The target is human gamma-glutamylaminecyclotransferase, an enzyme that helps break down the remnants of crosslinked proteins; the sequence used here may be one domain of it. The starting design is a 75-residue helical minibinder. Every structure and every binding outcome described here is computed, not measured, so whether any of these proteins really binds is unknown.

Target sequence: MALVFVYGTLKRGQPNHRVLRDGAHGSAAFRARGRTLEPYPLVIAGEHNIPWLLHLPGSGRLVEGEVYAVDERMLRFLDDFESCPALYQRTVLRVQLLEDRAPGAEEPPAPTAVQCFVYSRATFPPEWAQLPHHDSYDSEGPHGLRYNPRENR

Starting binder sequence: MEELIRKLAELMSRASDENKETVAQKAMEIKEKAGLTVAVWYYLIILFLKEAGKSEELQKKIKEEVQKELIKQMN

The two are predicted to dock like this:
């Protein structure tokens, strides 16, 4: 099992989340909401309004997302799904786990930080780093940049 | 499979500034017909461009064109 941090269209409620639930691809189990310990630029770019995490640690904002435990089959599927290594690279970052919102619950705390795989882009047009930086992605968000799913192209 | 990989090698050997877009499109067709993962296909493109003696500048341009093709089909 490996931990993967997702910040874009794979999150719950986002256009590609069903990919993680499809047993034909392998297994993925939700572990926690999370936030990156280091800032990264999260930008929406290109003609299809794809969210991209740029591999510029220390720049941008702390990025919110979700941590999943995945088996090797799902990890191999996600590599290909993300066109790795041609477009995205799979790297490692540290993620602070966010606690449950339930007030007064005194359950044992989740670990404060864990290492996760993440798909980020190391080589990108220089102008992308100057696009608006987001701390959280929502395809229906106020940015107005609607994600164009593959089936509409 | 061996025939499609040989075709990919021949395609890369003919790569130039004039045909780079067509080369990328045909490389994508070979990927789909051969059922190659992105990782294996991209590695073979890089290997075959180097074996054909293509300049570093042309290799970069071909990589950029195949990335454009991947973005068209990216989820």
């Amino acid at each position: 099992m490996a931990l993967v941090f997702v910040y874009g269209t794979l999150k719950r409620g986002q256009p590609n989340h069903r990919v993680l639930r499809d047993g034909a691809h392998g297994s993925a189990a939700f572990r926690a909401r999370g936030r990156t310990l280091e800032p990264y630029p999260l930008v929406i770019a290109g003609e299809h309004n794809i969210p991209w995490l740029l591999h510029l640690p220390g720049s941008g904002r702390l990025v919110e997302g979700e941590v999943y435990a995945v088996d090797e089959r799902m990890l191999r599927f996600l590599d290909d799904f993300e066109s790795c290594p041609a477009l995205y690279q799979r790297t490692v970052l540290r993620v602070q786990l966010l606690e449950d919102r339930a007030p007064g619950a005194e359950e044992p705390p989740a670990p404060t930080a864990v290492q996760c795989f993440v798909y980020s882009r190391a080589t990108f047009p220089p102008e992308w780093a100057q696009l608006p930086h987001h701390d959280s992605y929502d395809s229906e968000g106020p940015h107005g940049l609607r994600y164009n799913p593959r089936e509409n192209r | 499979m061996e025939e499609l990989i040989r075709k990919l090698a021949e395609l890369m050997s003919r790569a130039s500034d004039e045909n780079k877009e067509t080369v990328a499109q045909k490389a994508m067709e070979i990927k789909e017909k051969a059922g190659l993962t992105v990782a294996v296909w991209y590695y073979l493109i890089i290997l075959f461009l180097k074996e054909a003696g293509k300049s570093e500048e042309l290799q970069k341009k071909i990589k950029e064109e195949v990335q454009k093709e991947l973005i068209k089909q990216m989820n």

The starting design meets the target through its third and fourth helices and the short tail that ends the chain. On helix 3, Val38 touches the target's Ser83 and its backbone hydrogen-bonds to Asp80, while Tyr42 lies against Ala86. On helix 4, the side chain of Gln67 hydrogen-bonds to the backbone of Ala86 and also touches Leu87, a target residue that Leu70 and Ile71 contact as well. The backbones of Lys72 and Gln73 hydrogen-bond to Arg153 and Arg150 of the target. In the tail, Met74 reaches Ile50, Trp52, Glu82, Leu87 and Tyr88, with a backbone hydrogen bond to Arg153, and Asn75 rests on Phe81. The site is therefore mixed: a greasy patch around Leu87, with acidic Glu82 and two arginines close by.

The first mutant combines Y43R on helix 3 with M74I in the tail. It is predicted to bind about as well as the starting design, which remains the current lead. Residue 43 has no steady target contact as either Tyr or Arg. At position 74, Ile keeps Leu87, Tyr88 and the backbone bond to Arg153 but gives up Ile50, Trp52 and Glu82. The shorter side chain probably reaches less of the target, yet the prediction shows no clear cost, and the pairing hides what each substitution does alone.

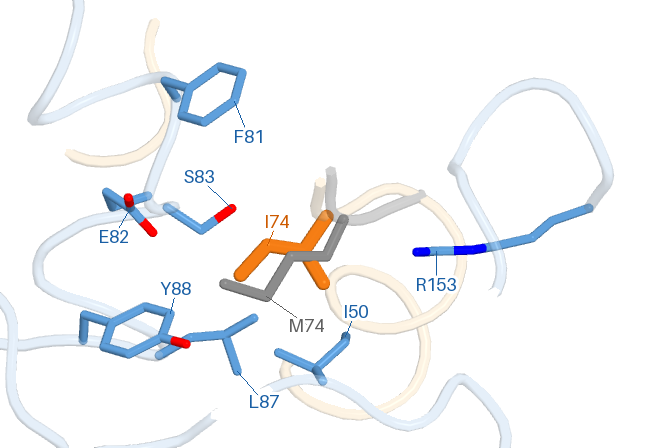
Close-up of M74I, with the old side chain in gray, the new one in orange and target residues including Ile50, Glu82, Leu87 and Tyr88 in blue. Each close-up shows one of several predicted models, with close polar atoms joined by dashes; the text counts only contacts that most of the models share.

The next mutant carries I71F and K72Y, neighbors on helix 4. It is a much poorer predicted binder, and the current lead stands. In the lead, Ile71 touches Leu87, and Lys72 contributes a backbone hydrogen bond to Arg153. With two aromatic rings in their place, the model finds no placement on the target that can be trusted, so new contacts cannot be read. The added bulk may be hard to fit here, but the two substitutions cannot be told apart.

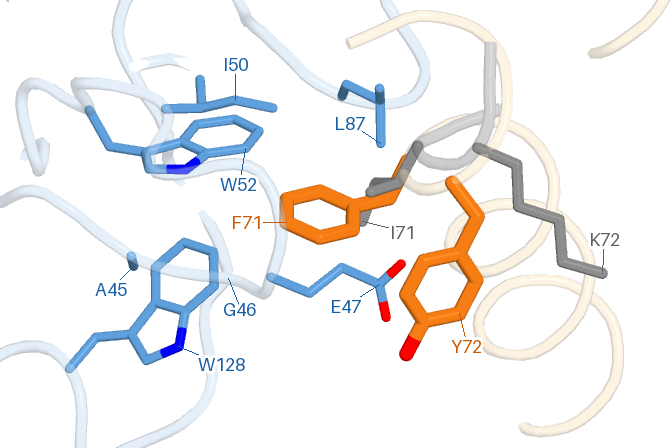
Close-up of I71F and K72Y near the target's Ile50, Trp52 and Leu87.

M74R then places a long, positively charged side chain in the tail. This mutant is a poorer predicted binder, so the current lead is kept. All of Met74's side-chain contacts disappear, from Ile50 and Trp52 to Glu82, Leu87 and Tyr88; only the backbone bond to Arg153 survives. Arg could in principle pair with acidic Glu82, but no such contact forms in this model. The likely reason for the result is that greasy contact is lost and no charge pairing replaces it.

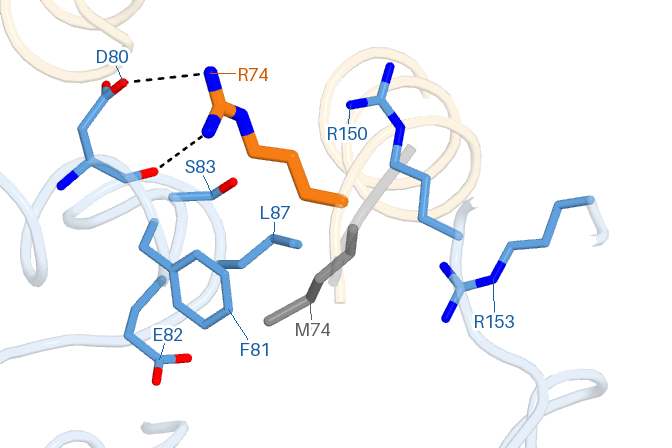
Close-up of M74R near the target's Glu82, Leu87 and Arg153.

N75P changes the last residue of the chain. The substitution is expected to help: the mutant is a better predicted binder and becomes the current lead. Asn75 touches only Phe81. Pro75 keeps that contact, and its backbone now hydrogen-bonds to Asn16 and Tyr147 of the target. Proline's rigid ring may help hold the chain end in a position that suits these bonds.

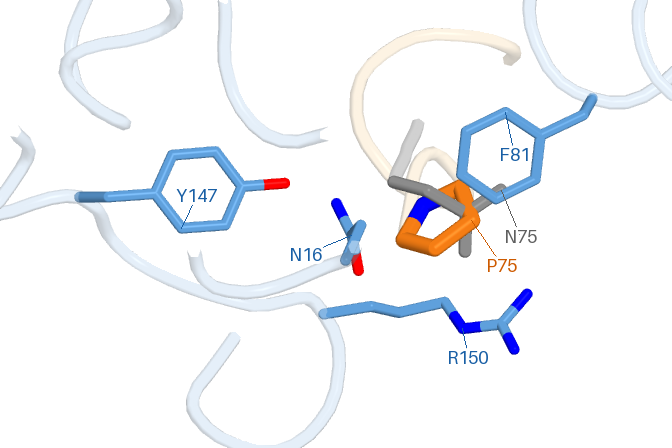
Close-up of N75P near the target's Asn16, Phe81 and Tyr147.

On helix 3, A39V enlarges a small side chain that faces the target. The mutant is a poorer predicted binder than the current lead, which does not change. Ala39 only grazes Cys84 and Pro85, whereas Val39 makes fuller contact with Pro85. More contact does not bring a better prediction here; the space may simply be too tight for the extra bulk.

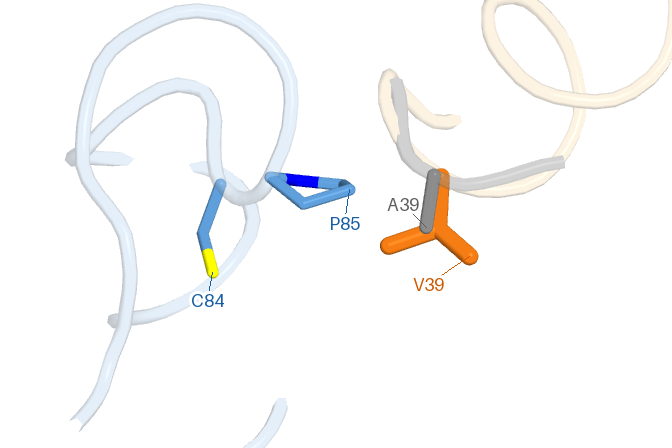
Close-up of A39V near the target's Cys84 and Pro85.

Another double mutant joins V38Y on helix 3 to P75I at the chain end. It is a much poorer predicted binder, and the current lead remains in place. Val38 supplies contact with Ser83 and a backbone bond to Asp80; Pro75 supplies the contact with Phe81 and the backbone bonds to Asn16 and Tyr147. With both residues replaced, the modelled complex is too uncertain to show which contacts survive. Tyr is far larger than Val, and Ile lacks proline's ring, but the blame cannot be divided between them.

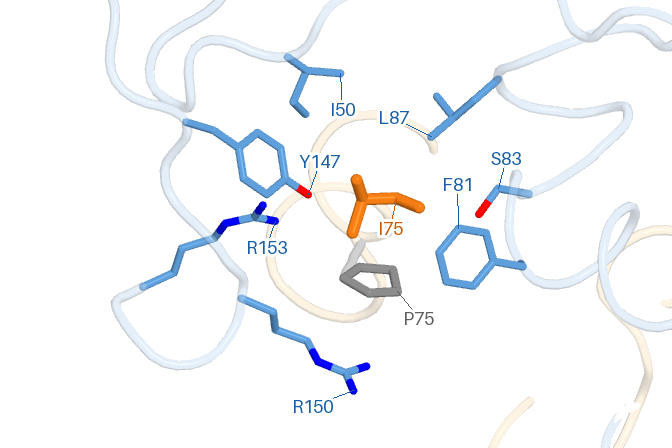
Close-up of P75I, laid onto the earlier design's pose, near the target's Asn-free side of the site at Phe81, Leu87 and Tyr147.

I71Y tests an aromatic, polar-tipped side chain at position 71 by itself. This substitution is expected to hurt, and the current lead holds. In the lead, Ile71 touches Leu87 and its backbone bonds to Arg153. Tyr71 loses both. Its side chain instead hydrogen-bonds to the backbones of Glu47 and His48 and lies against His48, Ile50 and Trp52, while Met74 gains contact with Glu82. The new contacts outnumber the old, so a count of them does not explain the result; losing the Leu87 contact may matter more.

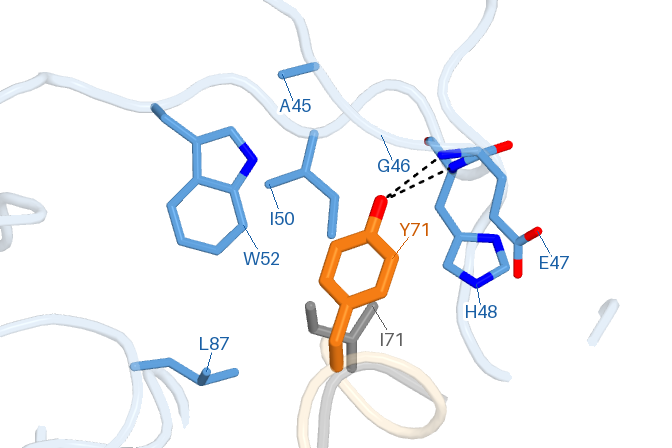
Close-up of I71Y near the target's Glu47, His48, Trp52 and Leu87.

Two Asn residues enter together in the next mutant, through Y43N on helix 3 and Q73N near the end of helix 4. It is a better predicted binder and takes over as the current lead. Tyr43 touches Pro85 in the previous lead, and Asn43 gives that up. Asn73 keeps the backbone bond to Arg150 that Gln73 makes. Elsewhere, Lys72 gains a backbone bond to Arg153 and Met74 gains contact with Glu82. These nearby gains may account for the improvement, but which substitution brings them is unresolved.

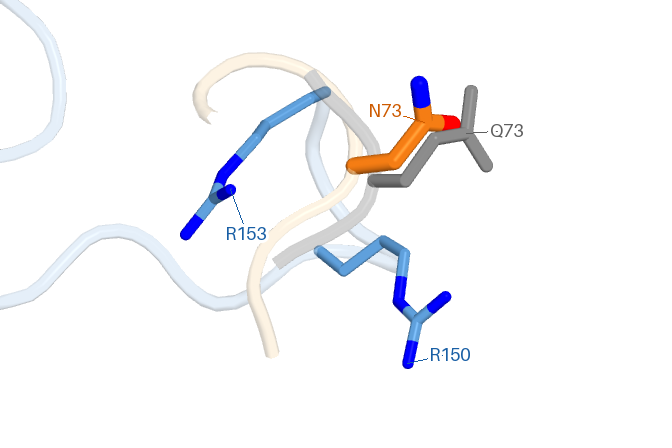
Close-up of Q73N near the target's Arg150 and Arg153.

P75N puts the original Asn back at the chain end, now in the new background. The mutant is a poorer predicted binder, and the current lead is retained. Asn75 still touches Phe81, adds a side-chain hydrogen bond to that residue's backbone, and keeps the backbone bond to Tyr147. The bond to Asn16 is gone. Met74 gains Trp52, but Ile71 loses both Trp52 and its backbone bond to Arg153, and Lys72 loses its own bond to Arg153. Without proline, the tail may be less well held.

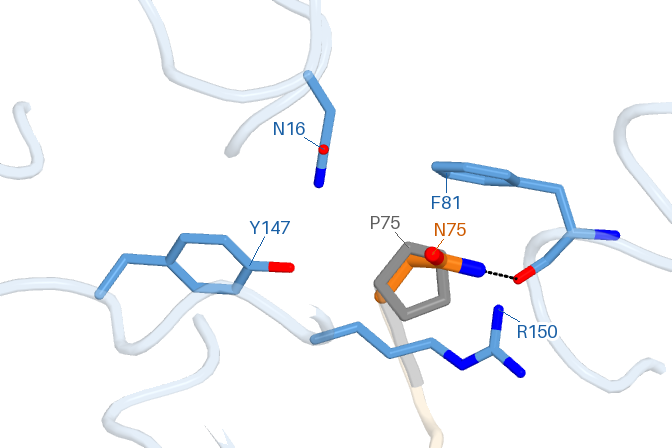
Close-up of P75N near the target's Asn16, Phe81 and Tyr147.

L70V trims a greasy side chain on helix 4. It yields a poorer predicted binder, leaving the current lead unchanged. Leu70 touches Ser83 and Leu87; Val70 reaches only Leu87. The backbone bonds from Lys72 to Arg153 and from Pro75 to Asn16 are lost too. Val is shorter than Leu, which plausibly explains the missing Ser83 contact.

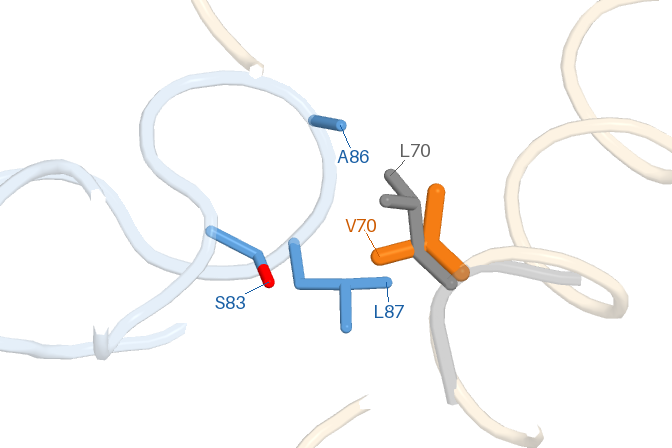
Close-up of L70V near the target's Ser83 and Leu87.

Y42W on helix 3 and L70M on helix 4 are made together. The mutant is a poorer predicted binder, and the current lead stays. Trp42 rests on Ala86 just as Tyr42 does. Met70 trades Ser83 for Ala86 while keeping Leu87. Met74 gains Trp52, but the backbone bonds from Ile71 to Arg153 and from Pro75 to Asn16 and Tyr147 all vanish. Those losses fit the poorer prediction, though they cannot be assigned to either substitution.

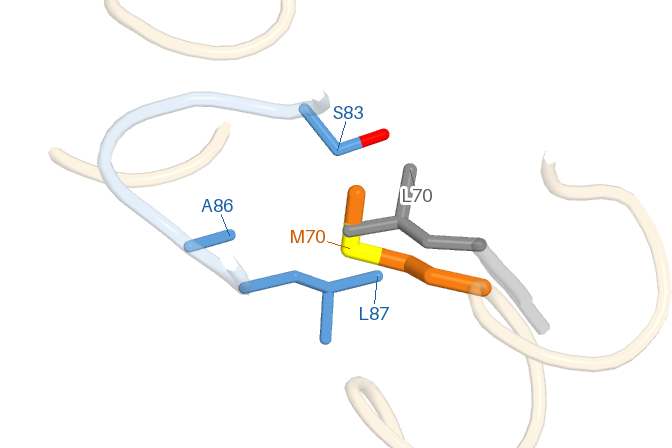
Close-up of L70M near the target's Ser83, Ala86 and Leu87.

M74R returns, this time beside Asn43, Asn73 and Pro75. It is now a better predicted binder than the current lead and replaces it. Met74 touches Ile50, Glu82, Leu87 and Tyr88. Arg74 gives up Leu87 but keeps Ile50 and Tyr88, forms a salt bridge with Glu82, and retains the backbone bond to Arg153. The opposite charges of Arg and Glu offer a likely reason for the gain, since that pairing is absent when the same substitution is made in the starting design.

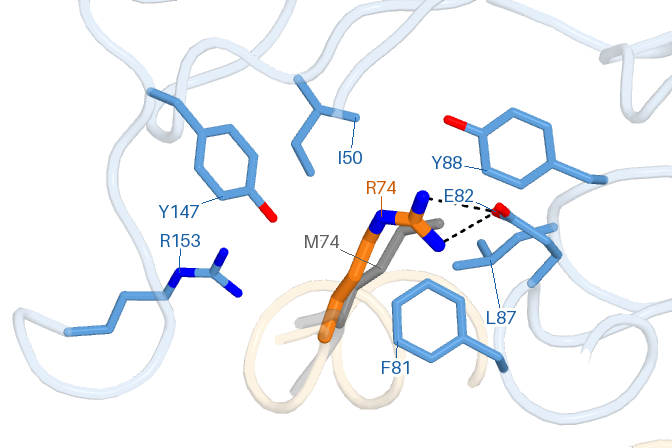
Close-up of M74R near the target's Ile50, Glu82, Tyr88 and Arg153.

E21K on helix 2 and L36M in the loop before helix 3 fall outside the interface. Their combined mutant is predicted to bind about as well as the current lead, which is kept. Neither position has a steady target contact before or after the change. That distance from the target fits the lack of effect, even though E21K reverses a charge.

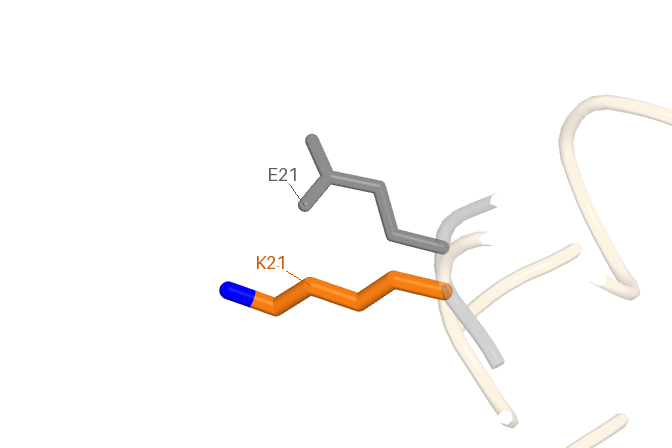
Close-up of E21K, with no target residue near enough to be drawn.

Y42H replaces the phenol ring on helix 3 with a smaller, more polar one. The substitution is expected to hurt, and the current lead survives it. Both Tyr42 and His42 lie against Ala86, with no other change in contacts seen. The contacts therefore do not explain the poorer prediction.

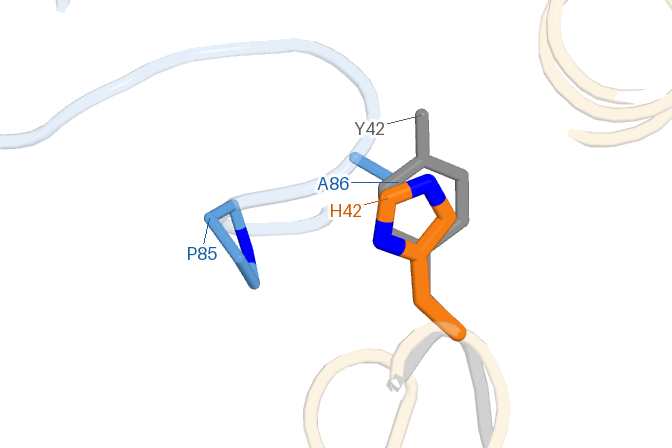
Close-up of Y42H near the target's Pro85 and Ala86.

L70H brings a polar ring to the position where Leu70 meets Ser83 and Leu87. This mutant is a much poorer predicted binder, so the current lead is unchanged. The model no longer gives a dependable arrangement of the complex, and His70's contacts cannot be described. A polar side chain is probably a poor match for greasy Leu87.

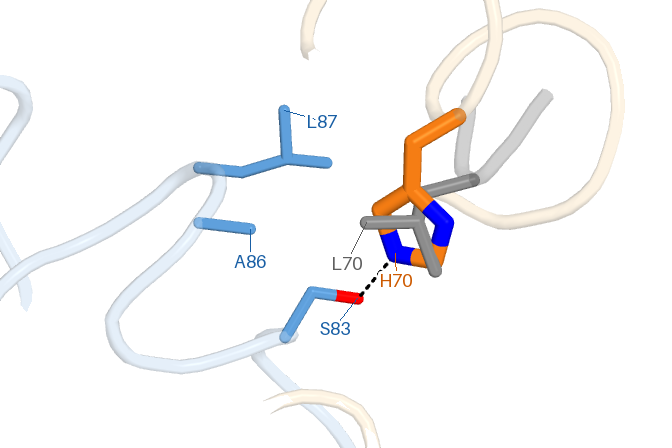
Close-up of L70H near the target's Ser83, Ala86 and Leu87.

P75Y sets a large aromatic residue at the chain end. It is a much poorer predicted binder, and the current lead is not replaced. Tyr75 still touches Phe81 and keeps the backbone bond to Tyr147, but the bond to Asn16 is lost. Leu70 also loses Ser83, and Lys72 loses its backbone bond to Arg153. The larger side chain may disturb how the tail settles.

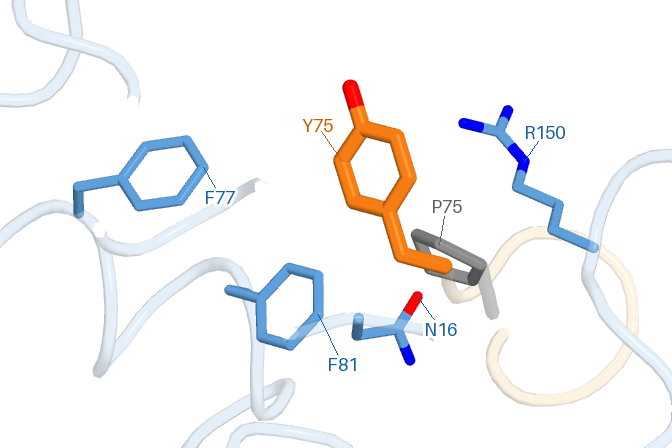
Close-up of P75Y near the target's Asn16, Phe81 and Arg150.

The best design overall is the mutant that brings M74R into the background of Y43N, Q73N and N75P. It is a far better predicted binder than the starting design, and its modelled interface is confident.

Best binder sequence: MEELIRKLAELMSRASDENKETVAQKAMEIKEKAGLTVAVWYNLIILFLKEAGKSEELQKKIKEEVQKELIKNRP

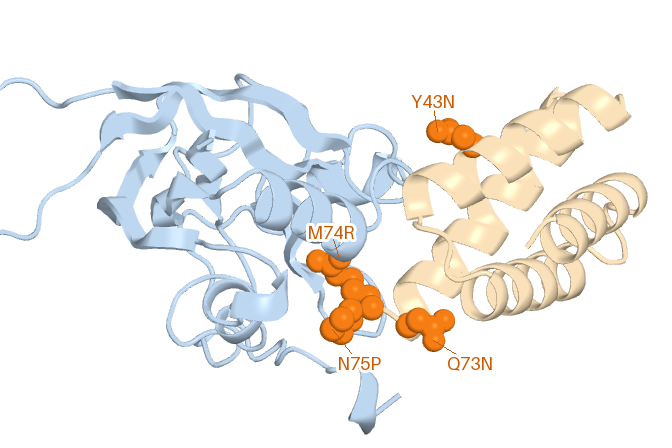
The whole complex, with the target in pale blue, the binder in pale orange and the side chains that differ from the start shown as orange spheres.

What the predictions favor at this site is a greasy helix face beside a well-anchored chain end. Position 70 calls for Leu, which reaches both Ser83 and Leu87: Val and His are each expected to hurt, and Met does no better in a pair. Position 71 favors Ile against Leu87 and Trp52; Tyr is poorer there alone, and Phe fares badly alongside K72Y. Tyr suits position 42, although the contacts do not show why His is worse, and Trp was tried only with L70M. Position 39 is best left small, as Ala.

At the chain end, Pro75 is preferred over Asn and Tyr, and its backbone bonds to Asn16 and Tyr147 are worth protecting. Ile at that position was seen only with V38Y, so neither change can be judged alone. Position 74 depends on its surroundings: Arg is favored when it pairs with Glu82 and keeps Ile50 and Tyr88, but not when it makes only its backbone bond. Asn at 43 and 73 is favored as a pair, with the separate contributions unknown. The backbone bonds to Arg153 also deserve care, since several poorer mutants lose one or more of them. What to avoid, then, is extra bulk at position 39, a polar ring at position 70, a large aromatic residue at position 75, and a charge at position 74 that finds no partner.